# Mutating a nanobody against a Legionellales ankyrin repeat protein

The target is an ankyrin repeat domain-containing protein from Legionellales, possibly a single domain of it, and the binder is a 123-residue nanobody. Every structure here is modeled, so each effect on binding is a prediction rather than a measurement.

Target sequence: MTLFPKAQRLEILLGQNFSSKTIFHAIAKYPENINNILSLLPEEHWLESFSTQDDAGNTVFHYAAQYPDSFGRILALLSNEQCLEMLKITNNSSSSVLSRVTDDDKNIEMISKRLPLFKIPPKASDRPPLQ

Starting nanobody: QVQLQESGGGLVQAGGSLRLTCALSERISSLLGMGWFRQPPGKEREFVASLSRSGVNIHYTDSVKGRFTISRDNAENTLYLQMNSLKTEDTAVYYCAASRLAVGGNEQNYDYWGQGTQVTVSS

Folding the sequences together gives this model.
């Protein structure tokens, strides 16, 4: 990876496959893999990678919302305004990122503290994982 | 706060070309998603094309693939839609749109919209 030219690395790390998924969609549940990939991606491209929607309209956050360590790590990289916008992104089933968040009190508490006017939906523990 | 202004619309015969221009009030490089949408007469607004900030991800609706090209010029702070081989079904009001976060064709994730420019393709 580090042996590729910058433009080629960006195409690999930001590019969408046949299902419109980036590498971040595939590794959403693995917090150490997320960190490793971010270390190879210039910071100015991180927000684009987090906001890219696949064919189902899901961002990496939709998948990571069910994995508290991954979700918390990515969310901590964002400003309060960015968190608000990211949590509101809806997939093709009108499901927002926030509606997929598990009952990890730490991540729910962090969201409530940073975004006090934002209503947190009912617990997501009964929702199936995304594909 | 971000203002978008389309221009370049007009009347054109089928098979012809037009280039739409969208001027932005903020630097285009500060936006994560840029796109073109259109509203045909009597129909709902629909996705046409989108471009990510990095330029790596470009998407087109199926009916325009191979005929339309989305591009941008950061120095002129401008988004473009080059429309070739125009068909009567391309007749619509065309809107440019931008998002600080969203990338893709879902219009509800775009925060900023232009006022639209009419494109009319005659047979």
């Amino acid at each position: 990876m580090t042996l590729f030219p910058k433009a080629q690395r960006l195409e690999i790390l930001l590019g969408q496959n046949f299902s419109s998924k980036t590498i971040f969609h595939a590794i959403a549940k693995y917090p150490e893999n997320i960190n490793n990939i971010l270390s190879l991606l210039p910071e100015e491209h991180w927000l684009e990678s987090f906001s890219t929607q696949d064919d189902a309209g899901n961002t990496v956050f939709h998948y990571a919302a069910q994995y508290p360590d991954s979700f918390g790590r990515i969310l901590a990289l964002l400003s309060n305004e960015q968190c608000l916008e990211m949590l509101k992104i809806t997939n093709n089933s009108s499901s927002s990122v926030l509606s997929r968040v598990t009952d990890d009190d730490k991540n729910i508490e962090m969201i409530s503290k940073r975004l006090p006017l934002f209503k947190i939906p009912p617990k997501a523990s009964d929702r199936p994982p995304l594909q | 706060q971000v203002q978008l202004q389309e221009s370049g619309g007009g009347l054109v015969q089928a098979g012809g070309s037009l280039r739409l221009t969208c001027a932005l009030s903020e630097r285009i490089s500060s936006l994560l998603g840029m796109g073109w949408f259109r509203q045909p007469p009597g129909k709902e607004r629909e996705f046409v094309a989108s471009l990510s900030r990095s330029g790596v991800n470009i998407h087109y609706t199926d009916s325009v693939k191979g005929r339309f090209t989305i591009s941008r010029d950061n120095a002129e702070n401008t988004l473009y839609l080059q429309m070739n081989s125009l068909k009567t079904e391309d007749t619509a009001v065309y809107y440019c749109a931008a998002s600080r976060l969203a990338v893709g064709g879902n219009e509800q994730n775009y925060d900023y919209w232009g006022q639209g420019t009419q494109v009319t393709v005659s047979s």

Numbering runs sequentially along each chain and follows no antibody scheme. In the starting design, L32 of CDR1 rests against target L47 and E48. In CDR2, S52 and S54 hydrogen-bond to target E48, R53 bonds to the backbone of target E44, and V56 lies against target L10, E11 and L14. Binder N57 bonds to the backbone of target L14 and Q16, and binder H59 also bonds to Q16. In CDR3, L101 touches target E85 and N109 bonds to target Q53.

Each variant is built on, and compared with, the best design so far, called the parent sequence.

## S52I+L101A

The predicted call on S52I+L101A is reduced binding. Isoleucine at 52 still touches target E48 but has no hydroxyl to bond with it. Alanine at 101 contacts target I89 instead of E85, while binder V103 picks up target Q53. Either the lost bond or the smaller side chain could be responsible. The starting design remains the parent.

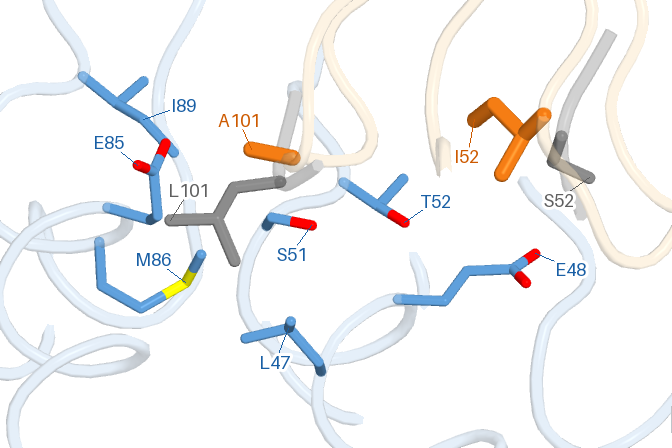
S52I+L101A near target E48, E85 and I89, with old side chains in gray, new ones in orange and target residues in blue. These views use one predicted model apiece and draw its polar contacts as dashes; a bond that most other predictions lack is treated as absent in the text.

## D111Y

Against the parent sequence, D111Y wins on predicted affinity. Neither residue holds a steady target contact from this CDR3 position, so contacts do not explain the gain. Removing a negative charge near an acidic surface may help. D111Y is carried forward.

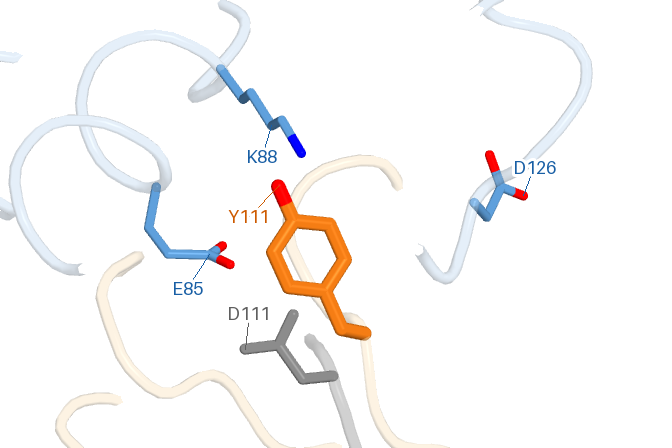
D111Y with target E85, K88 and D126.

## V56K+N109H

The predicted verdict on V56K+N109H is much worse binding. In the parent, V56 sits against target E11 and L14, and N109 bonds to target T90, including its backbone. The variant cannot be placed reliably on the target. A long, charged lysine may suit the first site poorly, or histidine may miss the bonds at the second. Neither is kept.

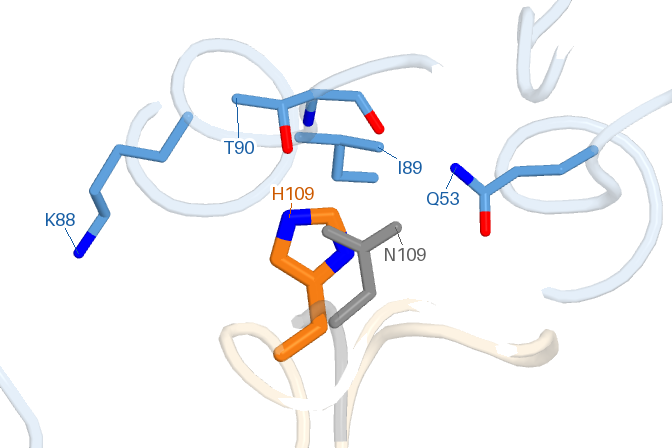
N109H with target Q53, K88, I89 and T90.

## L31I

L31I is predicted to reduce binding. This CDR1 position has no lasting target contact with either side chain, and the only addition is contact between binder S52 and target E48. The interface does not account for the loss, although isoleucine's branch near the backbone could alter the loop. L31 stays.

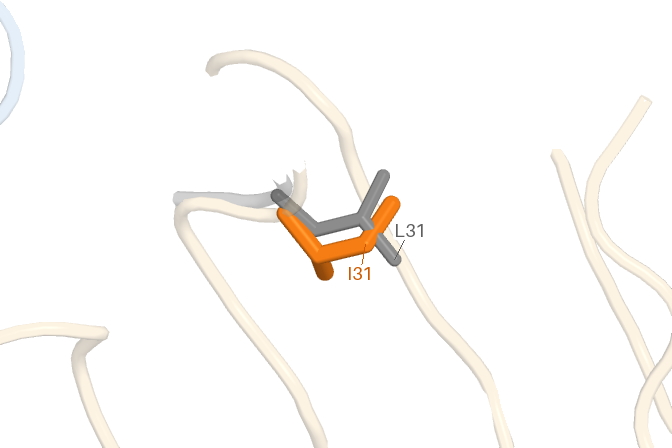
L31I, with no target residue close enough to draw.

## L32I+S52K

L32I+S52K loses to the parent on predicted affinity. Isoleucine keeps leucine's contacts with target L47 and E48, and binder N57 gains target G15. Lysine at 52 lies against E48 without replacing serine's hydrogen bond, so an opposite charge nearby does not guarantee a salt bridge. The pair is dropped, with neither mutation isolated as the cause.

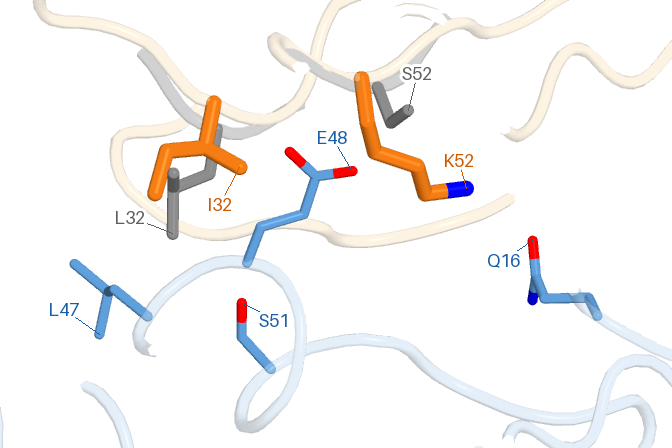
L32I+S52K with target Q16, L47, E48 and S51.

## Q108P+Y110W

For Q108P+Y110W, the modeled verdict is improved binding. Proline gives up glutamine's hydrogen bond to target T90 and only grazes that residue. Position 110 makes no steady target contact before or after, but binder A102 gains target I89. A stiffer or better-supported CDR3 is one possible explanation. Both mutations join the parent sequence.

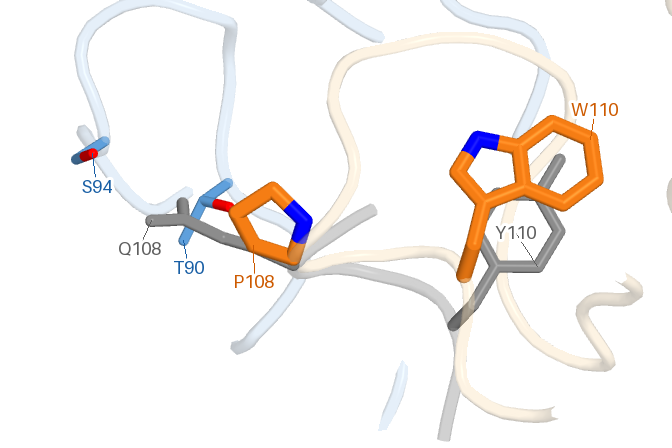
Q108P+Y110W with target T90 and S94.

## P108Q+Y111A

P108Q+Y111A is predicted to leave binding about the same. Q108 recovers its bond to target T90, and position 111 still lacks a steady contact. CDR3 trades partners: L101 gains target S51 and I89, A102 moves from I89 to E48, and V103 loses its backbone bond to target Q53. These changes may roughly cancel. The parent is unchanged.

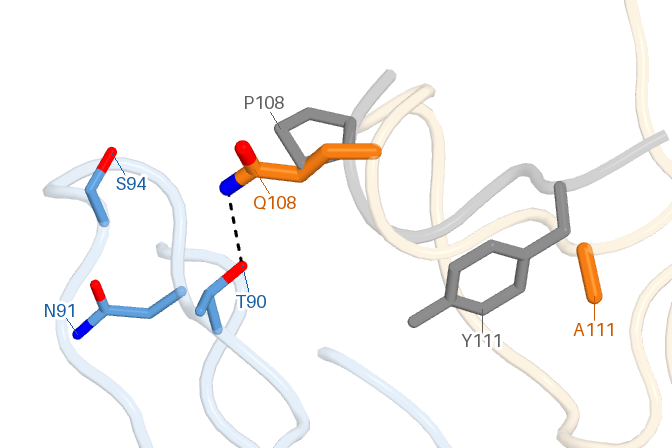
P108Q+Y111A with target T90, N91 and S94.

## S52Y

Against the parent, S52Y loses on predicted affinity. Tyrosine leans on target E48 without serine's hydrogen bond. Binder L101 gains target L47, S51 and M86, but A102 leaves target I89 and V103 loses its backbone bond to Q53. In this background, the new contacts apparently fail to cover the losses, and the mutation is not adopted.

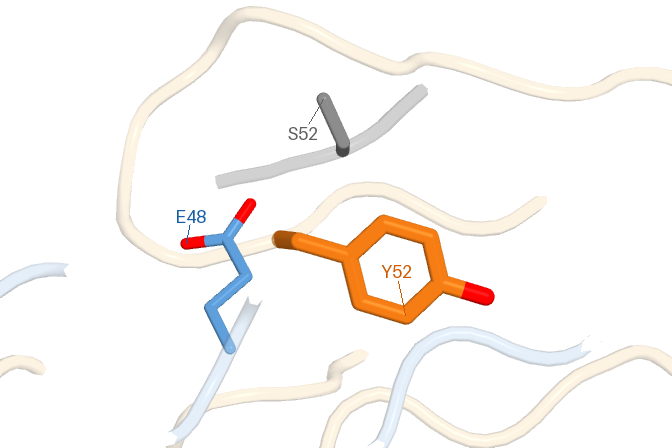
S52Y beside target E48.

## S54W

The computed verdict on S54W is much worse binding. Serine bonds to target E48 through both its backbone and its hydroxyl, whereas the tryptophan variant finds no dependable placement. A large ring probably cannot fit where the loop approaches E48 so closely. S54 stays.

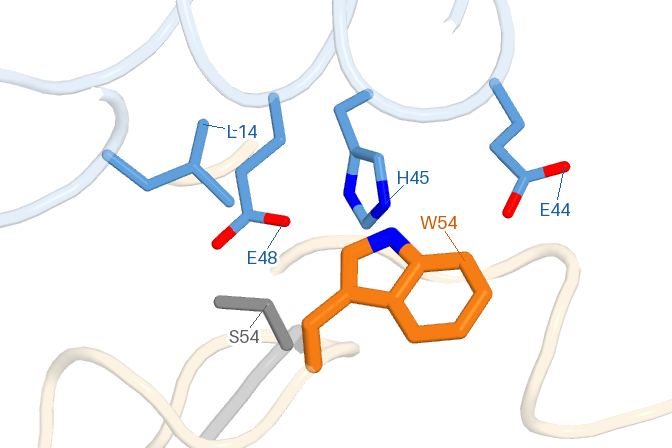
S54W with target L14, E44, H45 and E48.

## L32Y+H59L+G105L

The predicted call on L32Y+H59L+G105L is reduced binding. Y32 loses leucine's contacts with target L47 and E48. L59 cannot make histidine's hydrogen bond and only brushes target Q16, while L105 loses glycine's backbone bond to target Q53. Binder A102 and V103 also let go of target I89 and Q53. A new bond from binder R53 to target H45, and L101 contacts with target L47 and S51, seem insufficient compensation. All three mutations are dropped.

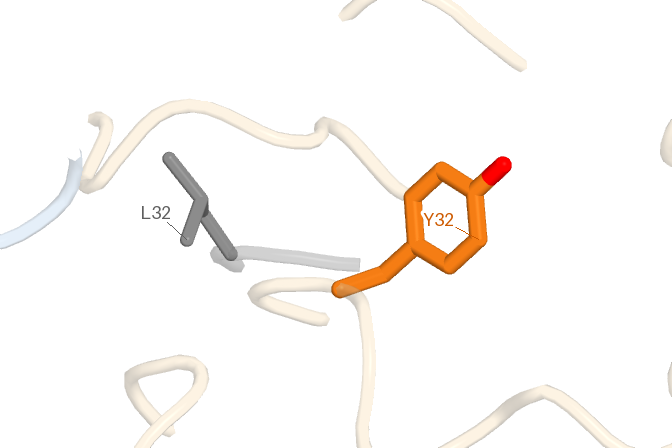
L32Y, with the old binder laid onto the new pose and no target residue close enough to draw.

## R53G+L101P

R53G+L101P loses to the parent on modeled affinity. Position 53 only skims target E48 as either residue, and proline at 101 touches target I89 instead of E85. Glycine loosens a backbone and proline constrains it, so either could disturb its loop. The parent stands.

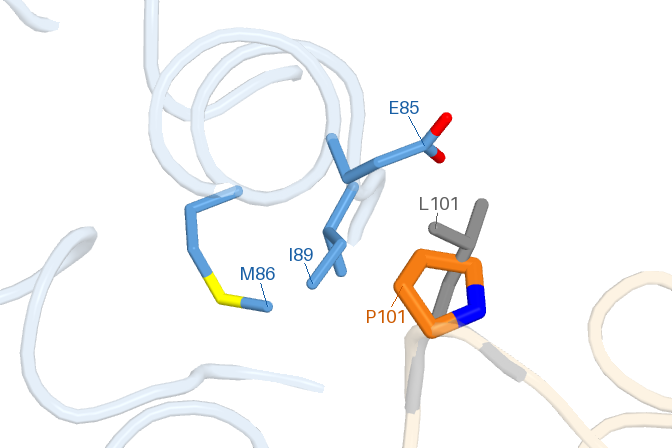
L101P with target E85, M86 and I89.

## N57D

For N57D, predicted binding is much worse. Asparagine bonds to the backbone of target L14 and Q16 and rests against G15 and Q16, while the aspartate variant has no trustworthy pose. The two side chains are nearly the same shape, but aspartate is negative and cannot donate a hydrogen bond to a backbone carbonyl. That difference is the likely cause, and N57 is retained.

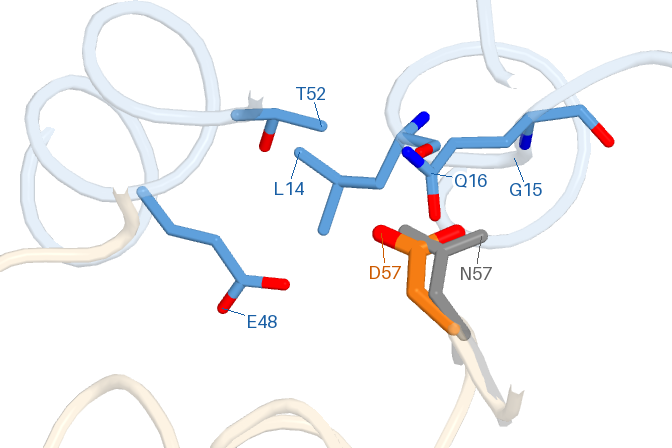
N57D laid onto the earlier design's pose, with target L14, G15, Q16, E48 and T52.

## S54E

S54E is predicted to reduce binding sharply. Glutamate contacts target L10 and H45 instead of bonding to E48, and binder S52 loses its E48 bond too. Charge repulsion probably contributes, but tryptophan also fares badly here, suggesting a broader need for a small hydrogen-bond donor. S54 again stays.

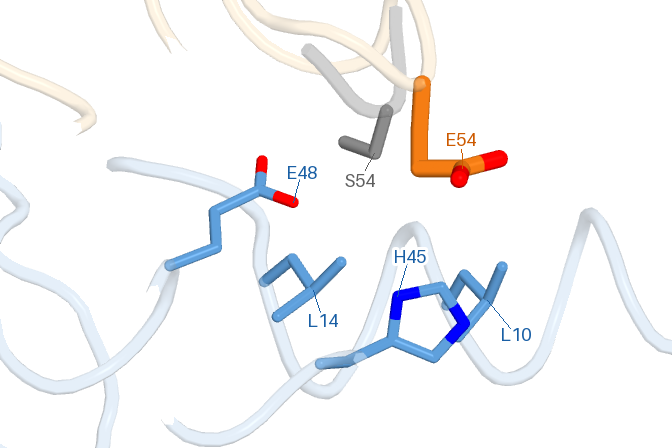
S54E with target L10, L14, H45 and E48.

## S52Y+P108Q+Y111A

Against the parent, S52Y+P108Q+Y111A wins on predicted affinity. Y52 gives up the bond to target E48 and only grazes it, Q108 bonds to target T90, and A111 has no steady contact. Binder L101 spreads onto target L47, S51 and M86, while A102 loses I89 and V103 loses its backbone bond to Q53.

S52Y alone was predicted to hurt, and the other two mutations together tied. Similar contact shifts appear in those variants, so contacts do not fully explain this gain. The effects seem to depend on one another, and all three mutations are carried forward.

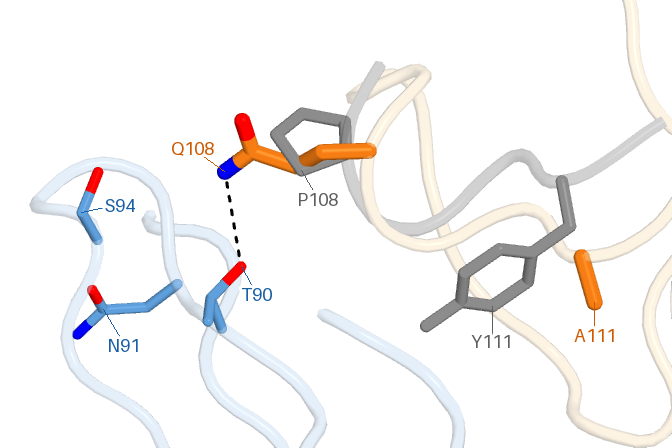
P108Q+Y111A with target T90, N91 and S94.

## R53K+V56G

The predicted verdict on R53K+V56G is much worse binding. Arginine's bond to the backbone of target E44 gives way to a bond from lysine's backbone to target E48. Glycine has no side chain to cover target L10, E11 and L14, and binder N57 loses its bond to the Q16 backbone. Uncovering those leucines is a plausible cost, though R53K may contribute. Neither is kept.

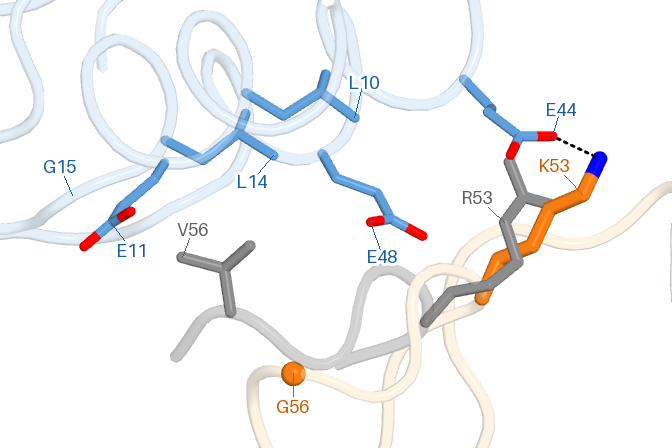
R53K+V56G with target L10, E11, L14, E44 and E48.

## R100D

The predicted call on R100D is strongly reduced binding. Arginine only lightly touches target L47 and E85, and aspartate holds no steady contact. Binder L101 loses target M86, although N106 gains a bond to the backbone of target N91. Reversing the charge near E85 likely turns attraction into repulsion, which needs no close contact. R100 stays.

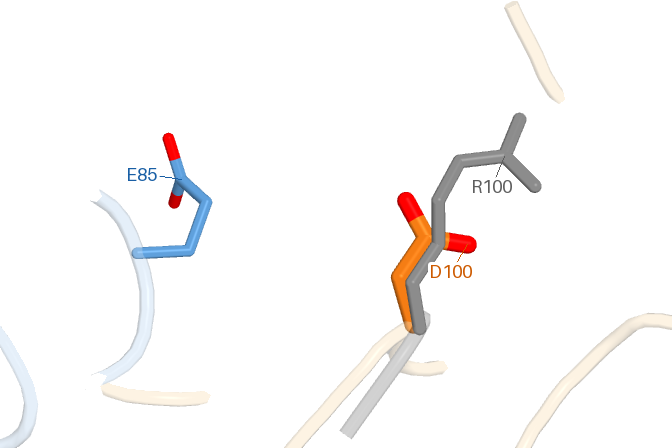
R100D near target E85.

## S54F+R100Y+V103L

S54F+R100Y+V103L loses heavily to the parent on predicted affinity. The parent has S54 bonded to target E48, R100 close to E85 and V103 against I89, but the variant cannot be positioned with any certainty. Phenylalanine fits the pattern of poorly tolerated bulk at 54, though the other mutations may add to the loss. The parent is unchanged.

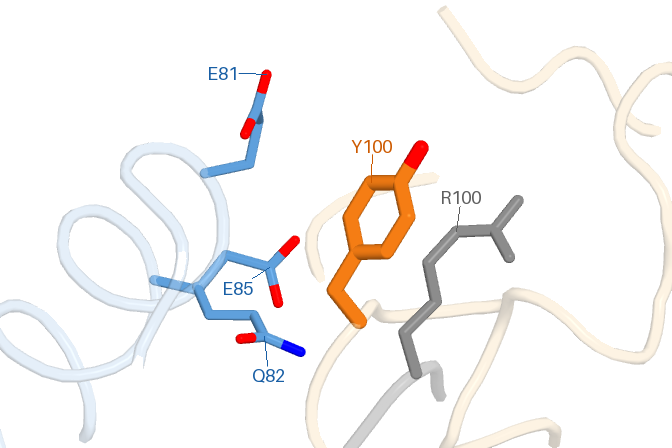
R100Y with target E81, Q82 and E85.

## V56G+L101F

For V56G+L101F, modeled binding is much worse. In the parent, V56 covers target L10, E11 and L14, and L101 nestles among L47, S51, E85, M86 and I89. The variant yields no reliable complex. Glycine removes one hydrophobic contact surface while phenylalanine may crowd the other. Both are discarded.

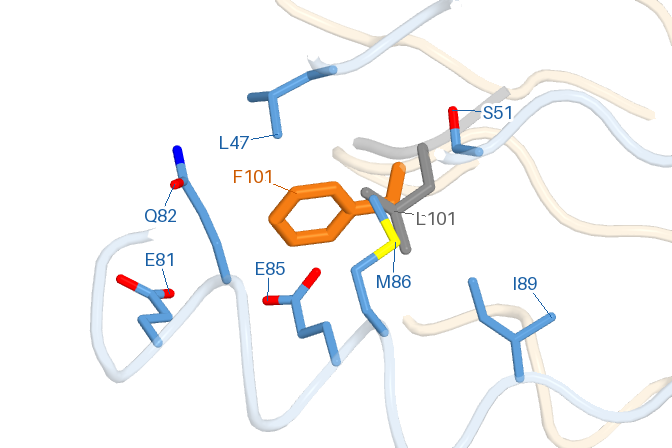
L101F with target L47, S51, E85, M86 and I89.

## The final design

The best design overall comes from the S52Y+P108Q+Y111A variant and differs from the start by S52Y+Y110W+D111A. It is predicted to bind far better than the starting nanobody, and its interface is modeled with confidence.

Final sequence: QVQLQESGGGLVQAGGSLRLTCALSERISSLLGMGWFRQPPGKEREFVASLYRSGVNIHYTDSVKGRFTISRDNAENTLYLQMNSLKTEDTAVYYCAASRLAVGGNEQNWAYWGQGTQVTVSS

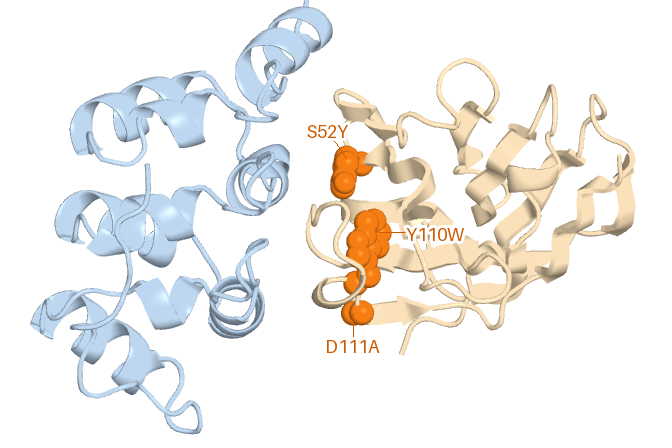
The whole final complex, with the target in pale blue, the binder in pale orange and side chains that differ from the start as orange spheres.

## What the target wants from a binder

In CDR2, the predictions favor a small serine at 54 to bond with target E48 and an asparagine at 57 to bond with the target backbone at L14 and Q16. Binder R53 and H59 add bonds to target E44 and Q16.

They also favor medium-sized aliphatic side chains: L32 against target L47 and E48, V56 over L10 and L14, and L101 among L47, M86 and I89. This evidence is less direct, since these positions were only changed alongside others.

The rest of CDR3 extends the interface. Small A102 meets target E48 and S51, V103 lies against I89, and the G104 backbone bonds to Q53. The amides of N106, Q108 and N109 bond to target N92 and T90. Positively charged R100 appears to suit its place near target E85.

The predictions argue against acidic residues at binder positions 54, 57, 100 and 111, large side chains at 54, and probably glycine at 56. They favor Y52 only in combination with Q108 and A111, so a mutation is best judged in the sequence that will carry it.